The target is a DUF3301 domain-containing protein from Pseudomonadota, possibly just one domain of it.

Target sequence: MNTTLFTLLLIGLVALYWQSSLRARERAVQACIRACQEYDVQFLDQSVQMARIRVARSSGGRLGFRRWYGFEFSSNGDDRRVGTVVMLGNRPESMHLDLPIAPTLELVQ

Starting nanobody, numbered sequentially along the chain: EVQLVESGGGLVQAGESLRLSCAASGSIDGVLDSGWYRQPPGKQREGVAAITFNDSTDYAESVKGRFAISKANAKNTVYLQMNSLRPEDTAVYYCKVFSVEGTYWGQGTQVTVSS

Here is the predicted structure of the unmutated complex.
Amino acid sequence: MNTTLFTLLLIGLVALYWQSSLRARERAVQACIRACQEYDVQFLDQSVQMARIRVARSSGGRLGFRRWYGFEFSSNGDDRRVGTVVMLGNRPESMHLDLPIAPTLELVQ
Amino acid sequence: EVQLVESGGGLVQAGESLRLSCAASGSIDGVLDSGWYRQPPGKQREGVAAITFNDSTDYAESVKGRFAISKANAKNTVYLQMNSLRPEDTAVYYCKVFSVEGTYWGQGTQVTVSS
Repeated sequence: MNTTLFTLLLIGLVALYWQSSLRARERAVQACIRACQEYDVQFLDQSVQMARIRVARSSGGRLGFRRWYGFEFSSNGDDRRVGTVVMLGNRPESMHLDLPIAPTLELVQ
Repeated sequence: EVQLVESGGGLVQAGESLRLSCAASGSIDGVLDSGWYRQPPGKQREGVAAITFNDSTDYAESVKGRFAISKANAKNTVYLQMNSLRPEDTAVYYCKVFSVEGTYWGQGTQVTVSS
């Protein structure tokens, strides 16, 4: 009896976590698409992978996850560059694209 | 305060090879992209080679077929094998690592190719 209830609870918790992870990835992909359109670069479909996950609190105090996703894009059609999107729960928190070589001269100062 | 340290630079004759290494002084979490940049004398810094977390590689047109980038994830080390070196490859070579924590640059290593 108690073992069956424990097993069902664990299955339920795993399913909820998996559902949350799928939703977060979907929204991260949409954020990547929008950002790549904004910067006029080509998003490389199917490249999104989670690089880091941490427990975090939202601005409303609710516990959730902060997830870092890596993605790939092309700035000229022949290259592969990377970016990161940080998701707090299901909302994009920040995004960074590693843009072409020319901007690196500004960082020297 | 992780620092990238380049090694393997030096003076060589045209047609010879060098292997550059870039090692982090500590652990870098969430590495997404690693690469090599160079600054020839009197010119702007330019990209040479990059390798992504999906093992995709990209090379500058001037070095395709001669240079090969690779990485050893267990050591947090990135390598650049430079074959068939030419005098125009003379530059200071910089290692760059892009991670979820930020962008890291090395101090640079001089590569000089004499004719």

All structures and binding effects here are computed rather than measured, and they could be mistaken.

## Trial 1: Phe53 to His

Q: The starting binder is the first parent. It has no reliable modelled position on the target, so the partners of its CDR2 residue Phe53 are unknown. Is replacing Phe53 with His predicted to strengthen or weaken binding?

A: Predicted to weaken it, so Phe53 stays. Histidine is smaller and more polar, but the variant's placement is also uncertain, and no contact explains the loss.

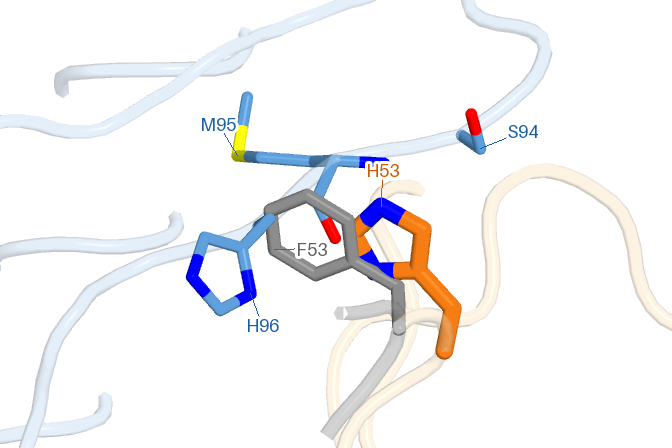
Phe53 to His near target Ser94, Met95 and His96, with the old binder laid onto the new pose (old side chain gray, new one orange, target residues blue). Only one of the repeated predictions is pictured each time, with dashes for its possible hydrogen bonds; the text counts only contacts that most of the models share.

## Trial 2: Leu32 to Asp

Q: Binder Leu32, in CDR1, has no dependable contacts in the parent. Does Leu32 to Asp reduce the binder's predicted hold on the target?

A: Yes, the predicted hold is reduced, and Leu32 stays. A hydrophobic side chain becomes a charged one, but without a trustworthy pose the cause remains open.

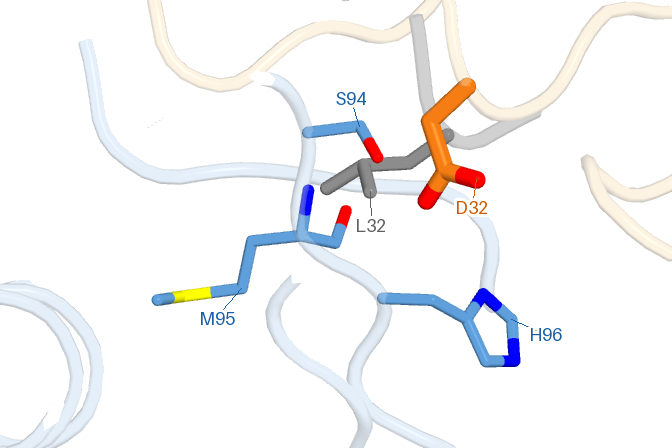
Leu32 to Asp near target Ser94, Met95 and His96, with the old binder laid onto the new pose.

## Trial 3: Thr52 to Leu

Q: The partners of binder Thr52, in CDR2, are likewise unknown. Is the Thr52 to Leu variant predicted to bind more tightly than the parent?

A: No; predicted binding is weaker, and Thr52 stays. Leucine adds bulk and removes a hydroxyl, though the pose is too uncertain to show whether either matters.

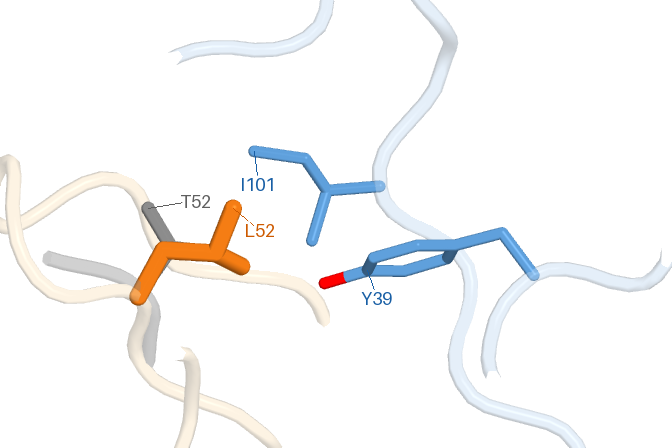
Thr52 to Leu near target Tyr39 and Ile101, with the old binder laid onto the new pose.

## Trial 4: Asp29 to Asn

Q: Binder Asp29, in CDR1, cannot be assigned a partner in the parent. What is the verdict on Asp29 to Asn?

A: Neutral. Predicted binding is about the same, and the parent stands. The replacement removes a charge while keeping the length, and the binder still has no settled position.

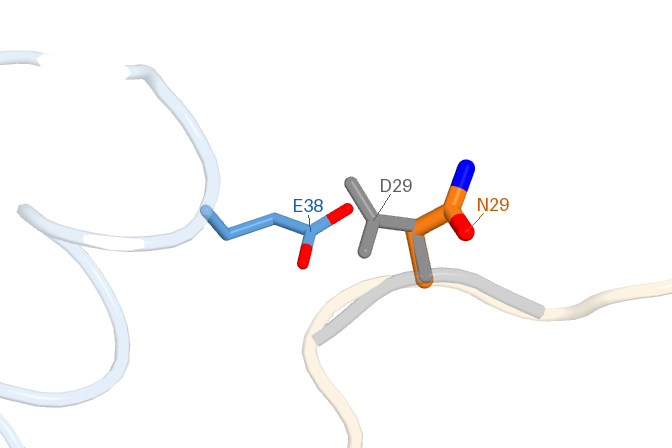
Asp29 to Asn near target Glu38, with the old binder laid onto the new pose.

## Trial 5: Asp29 to Glu

Q: Binder Asp29 still has no known contacts. Is Asp29 to Glu predicted to strengthen or weaken binding?

A: Predicted to strengthen it, and this variant becomes the parent. The binder now takes a credible pose, with Glu29 lying against target Arg52 and forming salt bridges to both Arg52 and Arg54. Since Asp and Asn perform alike, the extra methylene probably matters because it carries the negative charge within reach of these arginines.

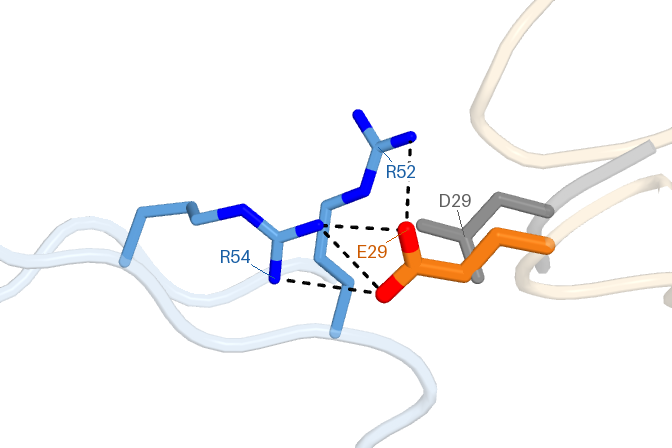
Asp29 to Glu, with target Arg52 and Arg54.

## Trial 6: Ser56 to Asn

Q: Binder Ser56, in CDR2, rests against target Arg80 and hydrogen-bonds to it. Does Ser56 to Asn loosen the predicted hold?

A: No, the predicted hold is essentially unaffected, and Ser56 stays. Asn56 still touches target Arg80 but hydrogen-bonds to target Glu72 instead. Exchanging one polar partner for another seems to be an even trade.

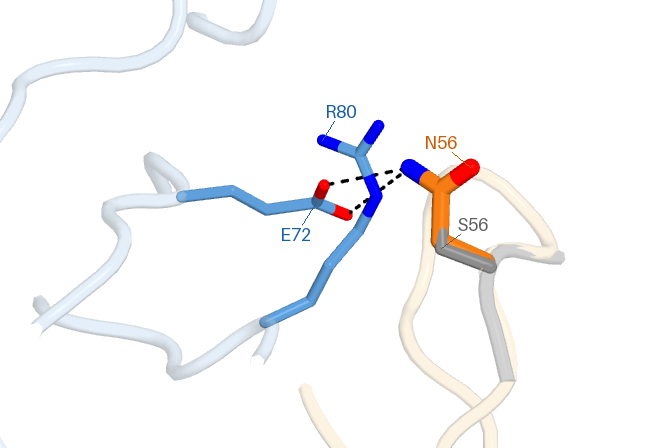
Ser56 to Asn, with target Glu72 and Arg80.

## Trial 7: Phe98 to Tyr

Q: Binder Phe98, in CDR3, lies against target Val82 and His96. Is the Phe98 to Tyr variant expected to bind more tightly than the parent?

A: Yes, it is predicted to bind more tightly, and Tyr98 is carried forward. The ring keeps both contacts, also touches target Asp98, and gains hydrogen bonds to target Thr84 and His96. The hydroxyl likely supplies polar anchoring at no cost to the ring's packing.

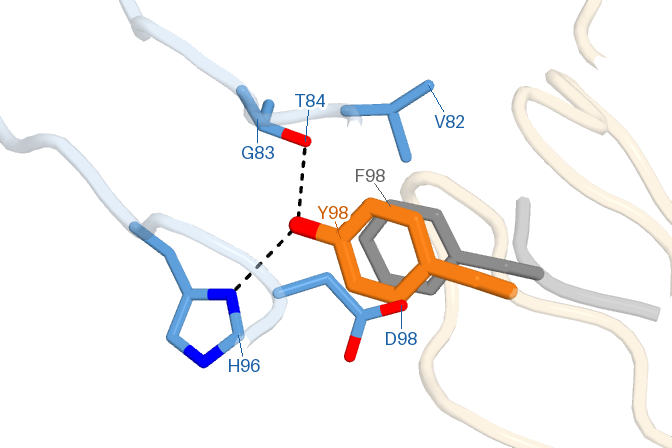
Phe98 to Tyr, with target Val82, Gly83, Thr84, His96 and Asp98.

## Trial 8: Phe53 to Trp

Q: In the current parent, binder Phe53 nestles against target Gln49, Gly70, Phe71, Glu72 and Val82. What is the verdict on Phe53 to Trp?

A: Very unfavourable, with much weaker predicted binding, so Phe53 stays. The variant can no longer be placed reliably. Target Gly70, having no side chain, may leave a hollow that suits a phenyl ring but cannot take the larger indole.

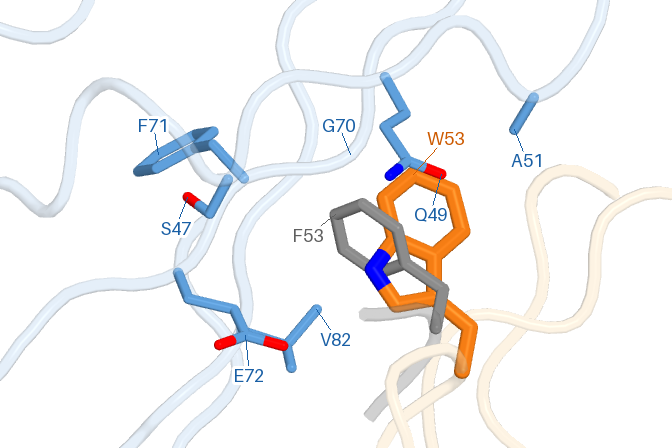
Phe53 to Trp, with target Ser47, Gln49, Ala51, Gly70, Phe71, Glu72 and Val82.

## Trial 9: Glu101 to Asp

Q: Binder Glu101, in CDR3, only grazes target Arg52. Is Glu101 to Asp predicted to strengthen or weaken binding?

A: Predicted to strengthen it, and Asp101 joins the parent. It forms a salt bridge with target Arg52, while binder Val100 loses its contact with that arginine. The shorter side chain apparently positions the charge better. Binder position 29 prefers the longer acid, so the useful length depends on the site.

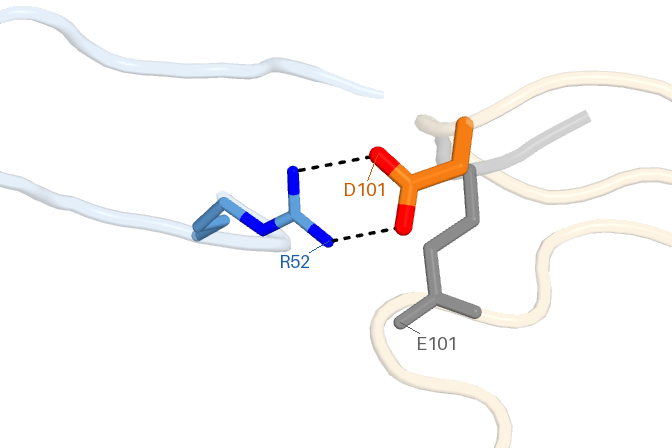
Glu101 to Asp, with target Arg52.

## Trial 10: Val100 to Trp

Q: Binder Val100, in CDR3, sits against target Trp68. Does Val100 to Trp reduce the predicted hold?

A: Yes, the predicted hold is greatly reduced, and Val100 stays. No dependable pose remains. Two tryptophans can stack well, but this spot probably has room only for a compact hydrophobic group.

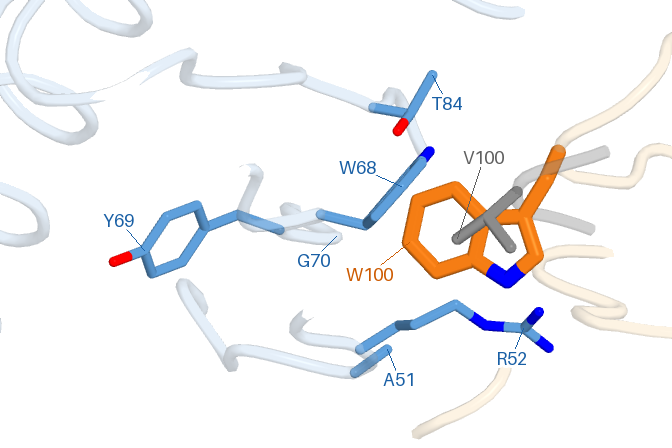
Val100 to Trp, with target Ala51, Arg52, Trp68, Tyr69, Gly70 and Thr84.

## Trial 11: Tyr98 to Phe

Q: Binder Tyr98 touches target Val82, Gly83, His96 and Asp98, and hydrogen-bonds to target Thr84 and His96. With Asp101 now in the binder, is the Tyr98 to Phe variant predicted to bind more tightly than the parent?

A: No; predicted binding is far weaker, and Tyr98 stays. Phe98 keeps only the packing with target Val82 and His96. Elsewhere, binder Leu32 gains contact with target Thr84, and binder Asp58 comes close to the similarly charged target Asp79. The replacement removes just the hydroxyl, which supports the inference that its hydrogen bonds are important.

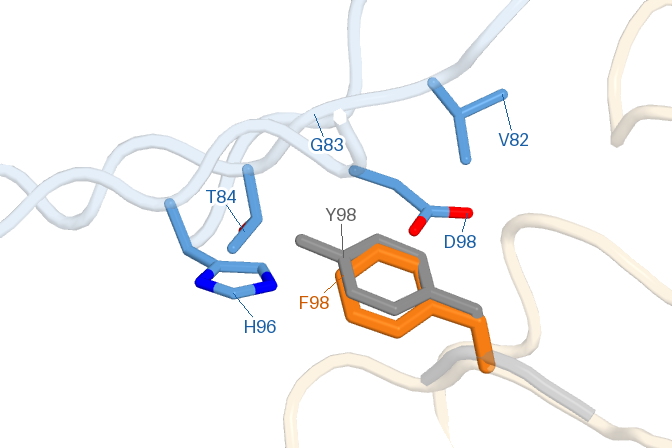
Tyr98 to Phe, with target Val82, Gly83, Thr84, His96 and Asp98.

## Trial 12: Phe53 to Asn

Q: Binder Phe53 covers the target patch formed by Gln49, Gly70, Phe71, Glu72 and Val82. What is the verdict on Phe53 to Asn?

A: Strongly unfavourable. Predicted binding is much weaker, and Phe53 stays. The pose becomes uncertain, plausibly because a small polar amide cannot replace the broad nonpolar face of the ring.

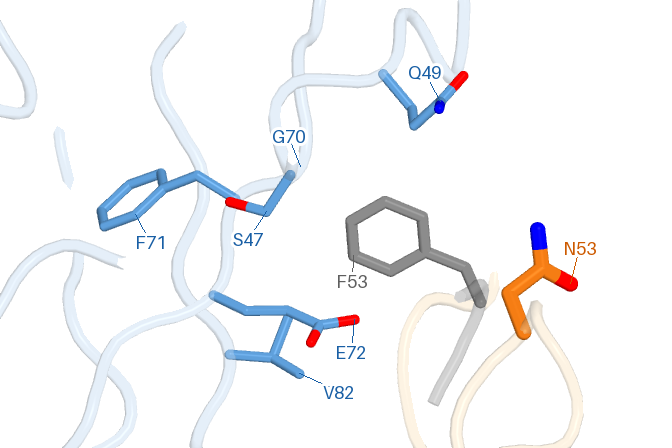
Phe53 to Asn, with target Ser47, Gln49, Gly70, Phe71, Glu72 and Val82.

## Trial 13: Phe53 to Tyr

Q: Binder Phe53 occupies the same patch around target Gly70 and Phe71. Is Phe53 to Tyr predicted to strengthen or weaken binding?

A: Predicted to weaken it, so Phe53 stays. Tyr53 keeps the packing and adds hydrogen bonds to the backbone of target Ser47, Gly70 and Phe71. However, binder Asn54 loses its own bond to the Ser47 backbone, and binder Asp58 approaches target Asp79. Fitting the hydroxyl in may disturb the loop more than the new bonds repay. With His, Trp and Asn also faring worse, the site seems to select for both phenylalanine's size and its nonpolar character.

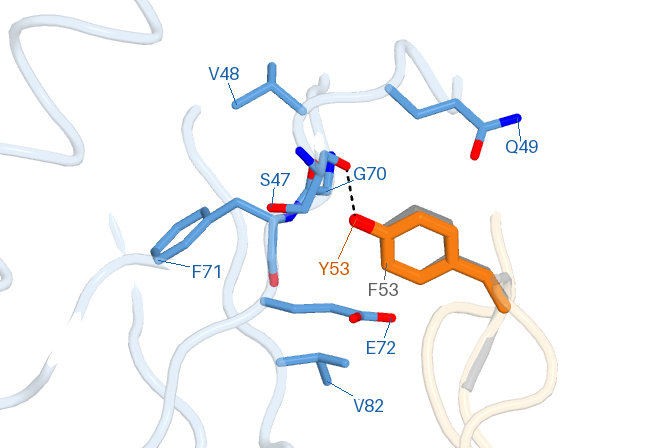
Phe53 to Tyr, with target Ser47, Val48, Gln49, Gly70, Phe71, Glu72 and Val82.

## Trial 14: Lys96 to Arg

Q: Binder Lys96, at the base of CDR3, forms a salt bridge with target Asp98. Does Lys96 to Arg loosen the predicted hold?

A: No, the predicted hold becomes firmer, and Arg96 is carried forward. It makes the same salt bridge, so the contacts alone do not explain the gain. Arginine's flat guanidinium group may meet the carboxylate with better geometry than lysine's amine.

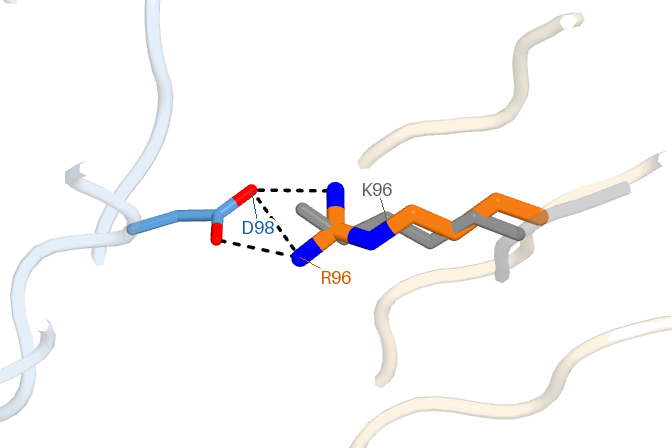
Lys96 to Arg, with target Asp98.

## Trial 15: Tyr98 to Asp

Q: Binder Tyr98 lies against target Val82, His96 and Asp98, with hydrogen bonds to target Thr84 and His96. Is the Tyr98 to Asp variant expected to bind more tightly than the parent?

A: No; predicted binding is much weaker, and Tyr98 stays. The binder loses its well-defined position. Aspartate lacks both the ring and the reach of tyrosine, and its charge may be repelled by target Asp98.

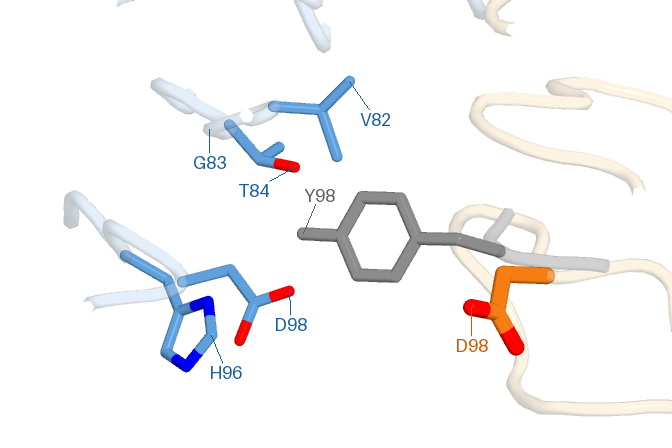
Tyr98 to Asp, with target Val82, Gly83, Thr84, His96 and Asp98.

## Trial 16: Tyr98 to Leu

Q: Binder Tyr98 again starts out touching target Val82, His96 and Asp98 and bonded to Thr84 and His96. What is the verdict on Tyr98 to Leu?

A: Unfavourable, with weaker predicted binding, so Tyr98 stays. Leu98 touches only target Asp98. Binder Leu32 also leaves target Gly70, and binder Val100 trades target Thr84 for Arg52. Like Phe and Asp, leucine probably suffers from being unable to supply tyrosine's hydrogen bonds. The contacts do not explain why it costs less than Phe does in an earlier parent.

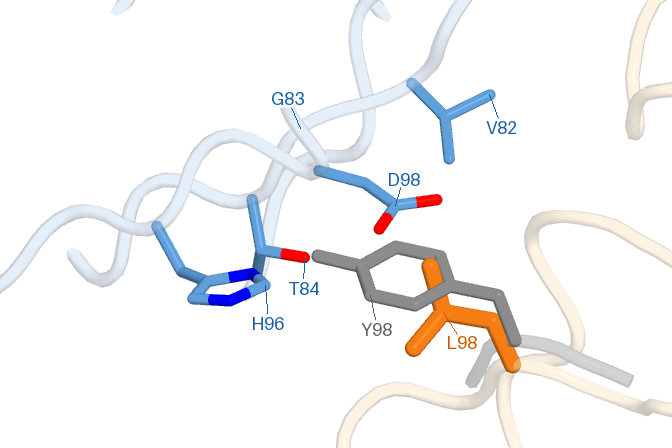
Tyr98 to Leu, with target Val82, Gly83, Thr84, His96 and Asp98.

## Trial 17: Val100 to Glu

Q: Binder Val100 now rests on target Trp68 and Thr84. Is Val100 to Glu predicted to strengthen or weaken binding?

A: Predicted to weaken it greatly, and Val100 stays. The variant has no convincing pose. Although target Arg52 is nearby, glutamate likely puts a charge on a surface better suited to nonpolar contact. Together with the Trp result, this suggests the side chain should be both small and hydrophobic.

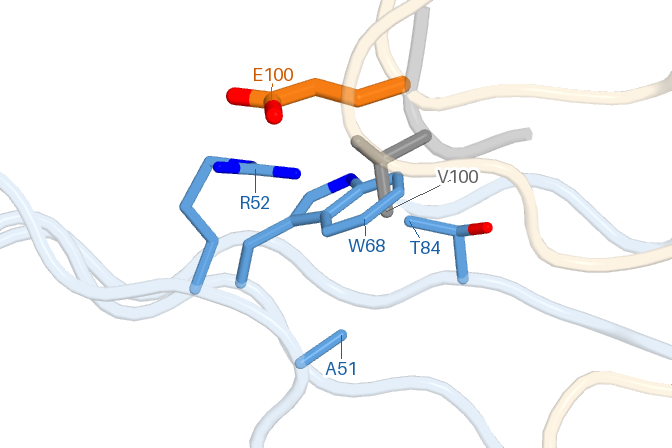
Val100 to Glu, with target Ala51, Arg52, Trp68 and Thr84.

## Trial 18: Leu32 to Met

Q: In this parent, binder Leu32 fits against target Gly70 and Val82. Does Leu32 to Met reduce the predicted hold?

A: Yes, the predicted hold is reduced, and Leu32 stays. Met32 touches the same residues, but its neighbours shift. Binder Asn54 loses a hydrogen bond to target Glu72, binder Tyr98 loses one to target His96, and binder Val100 moves from target Thr84 to Arg52. Leucine's branched, nonpolar shape may seat the surrounding loops in a way that neither Met nor the earlier Asp can.

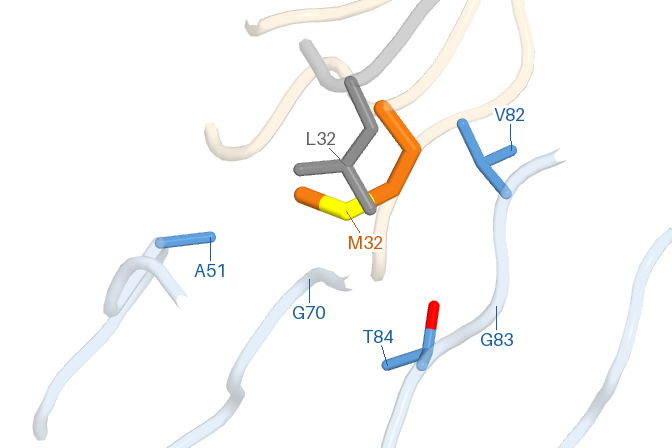
Leu32 to Met, with target Ala51, Gly70, Val82, Gly83 and Thr84.

## Trial 19: Asp101 to His

Q: Binder Asp101 forms a salt bridge with target Arg52. Is the Asp101 to His variant predicted to bind more tightly than the parent?

A: No; predicted binding is far weaker, and Asp101 stays. His101 touches target Arg52 and hydrogen-bonds to it, but the salt bridge is gone. Since Glu also does less well than Asp, this position appears to need a negative charge held at the proper distance.

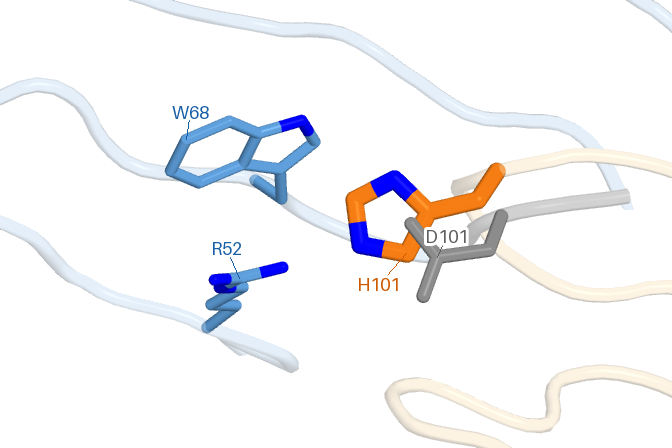
Asp101 to His, with target Arg52 and Trp68.

## The best design and what the target favours

The best design comes from trial 14 and carries Asp29 to Glu, Phe98 to Tyr, Glu101 to Asp and Lys96 to Arg. It is predicted to bind far better than the starting nanobody, and its modelled interface is well defined.

Final sequence: EVQLVESGGGLVQAGESLRLSCAASGSIEGVLDSGWYRQPPGKQREGVAAITFNDSTDYAESVKGRFAISKANAKNTVYLQMNSLRPEDTAVYYCRVYSVDGTYWGQGTQVTVSS

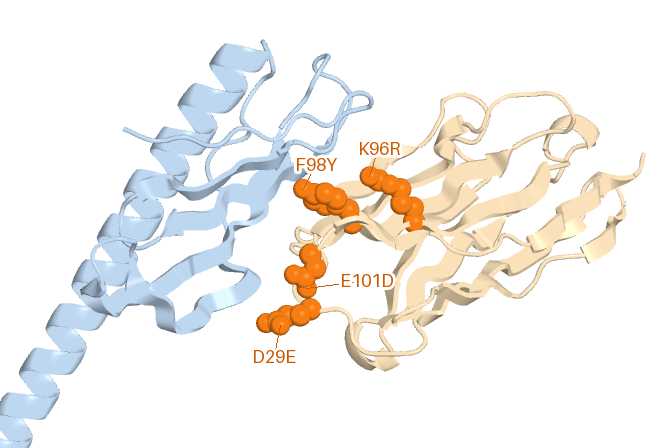
The whole final complex, with the target pale blue, the binder pale orange and the side chains that differ from the start as orange spheres.

The predictions favour a closely fitted hydrophobic centre on the target's strands. Binder Phe53 covers the patch around target Gly70, Phe71 and Val82, binder Leu32 meets Gly70 and Val82, and binder Val100 rests on target Trp68 and Thr84. Binder position 98 needs a ring with a hydroxyl, with tyrosine packing against target Val82 and bonding to target Thr84 and His96.

Around that centre, the predictions favour complementary charges of suitable length: Glu at binder position 29 for target Arg52 and Arg54, Asp at 101 for target Arg52, and Arg at 96 for target Asp98. Binder Thr52, Asn54 and Ser56 hydrogen-bond to target Glu72, and position 56 accepts Asn about equally well.

The changes to avoid, by these predictions, are added bulk at binder positions 53 and 100, charge at 32, 98 and 100, and loss of the hydroxyl at 98 or the acid at 101. Even Tyr at 53 and Met at 32 lower predicted binding, apparently because they keep their own contacts while unsettling those of their neighbours.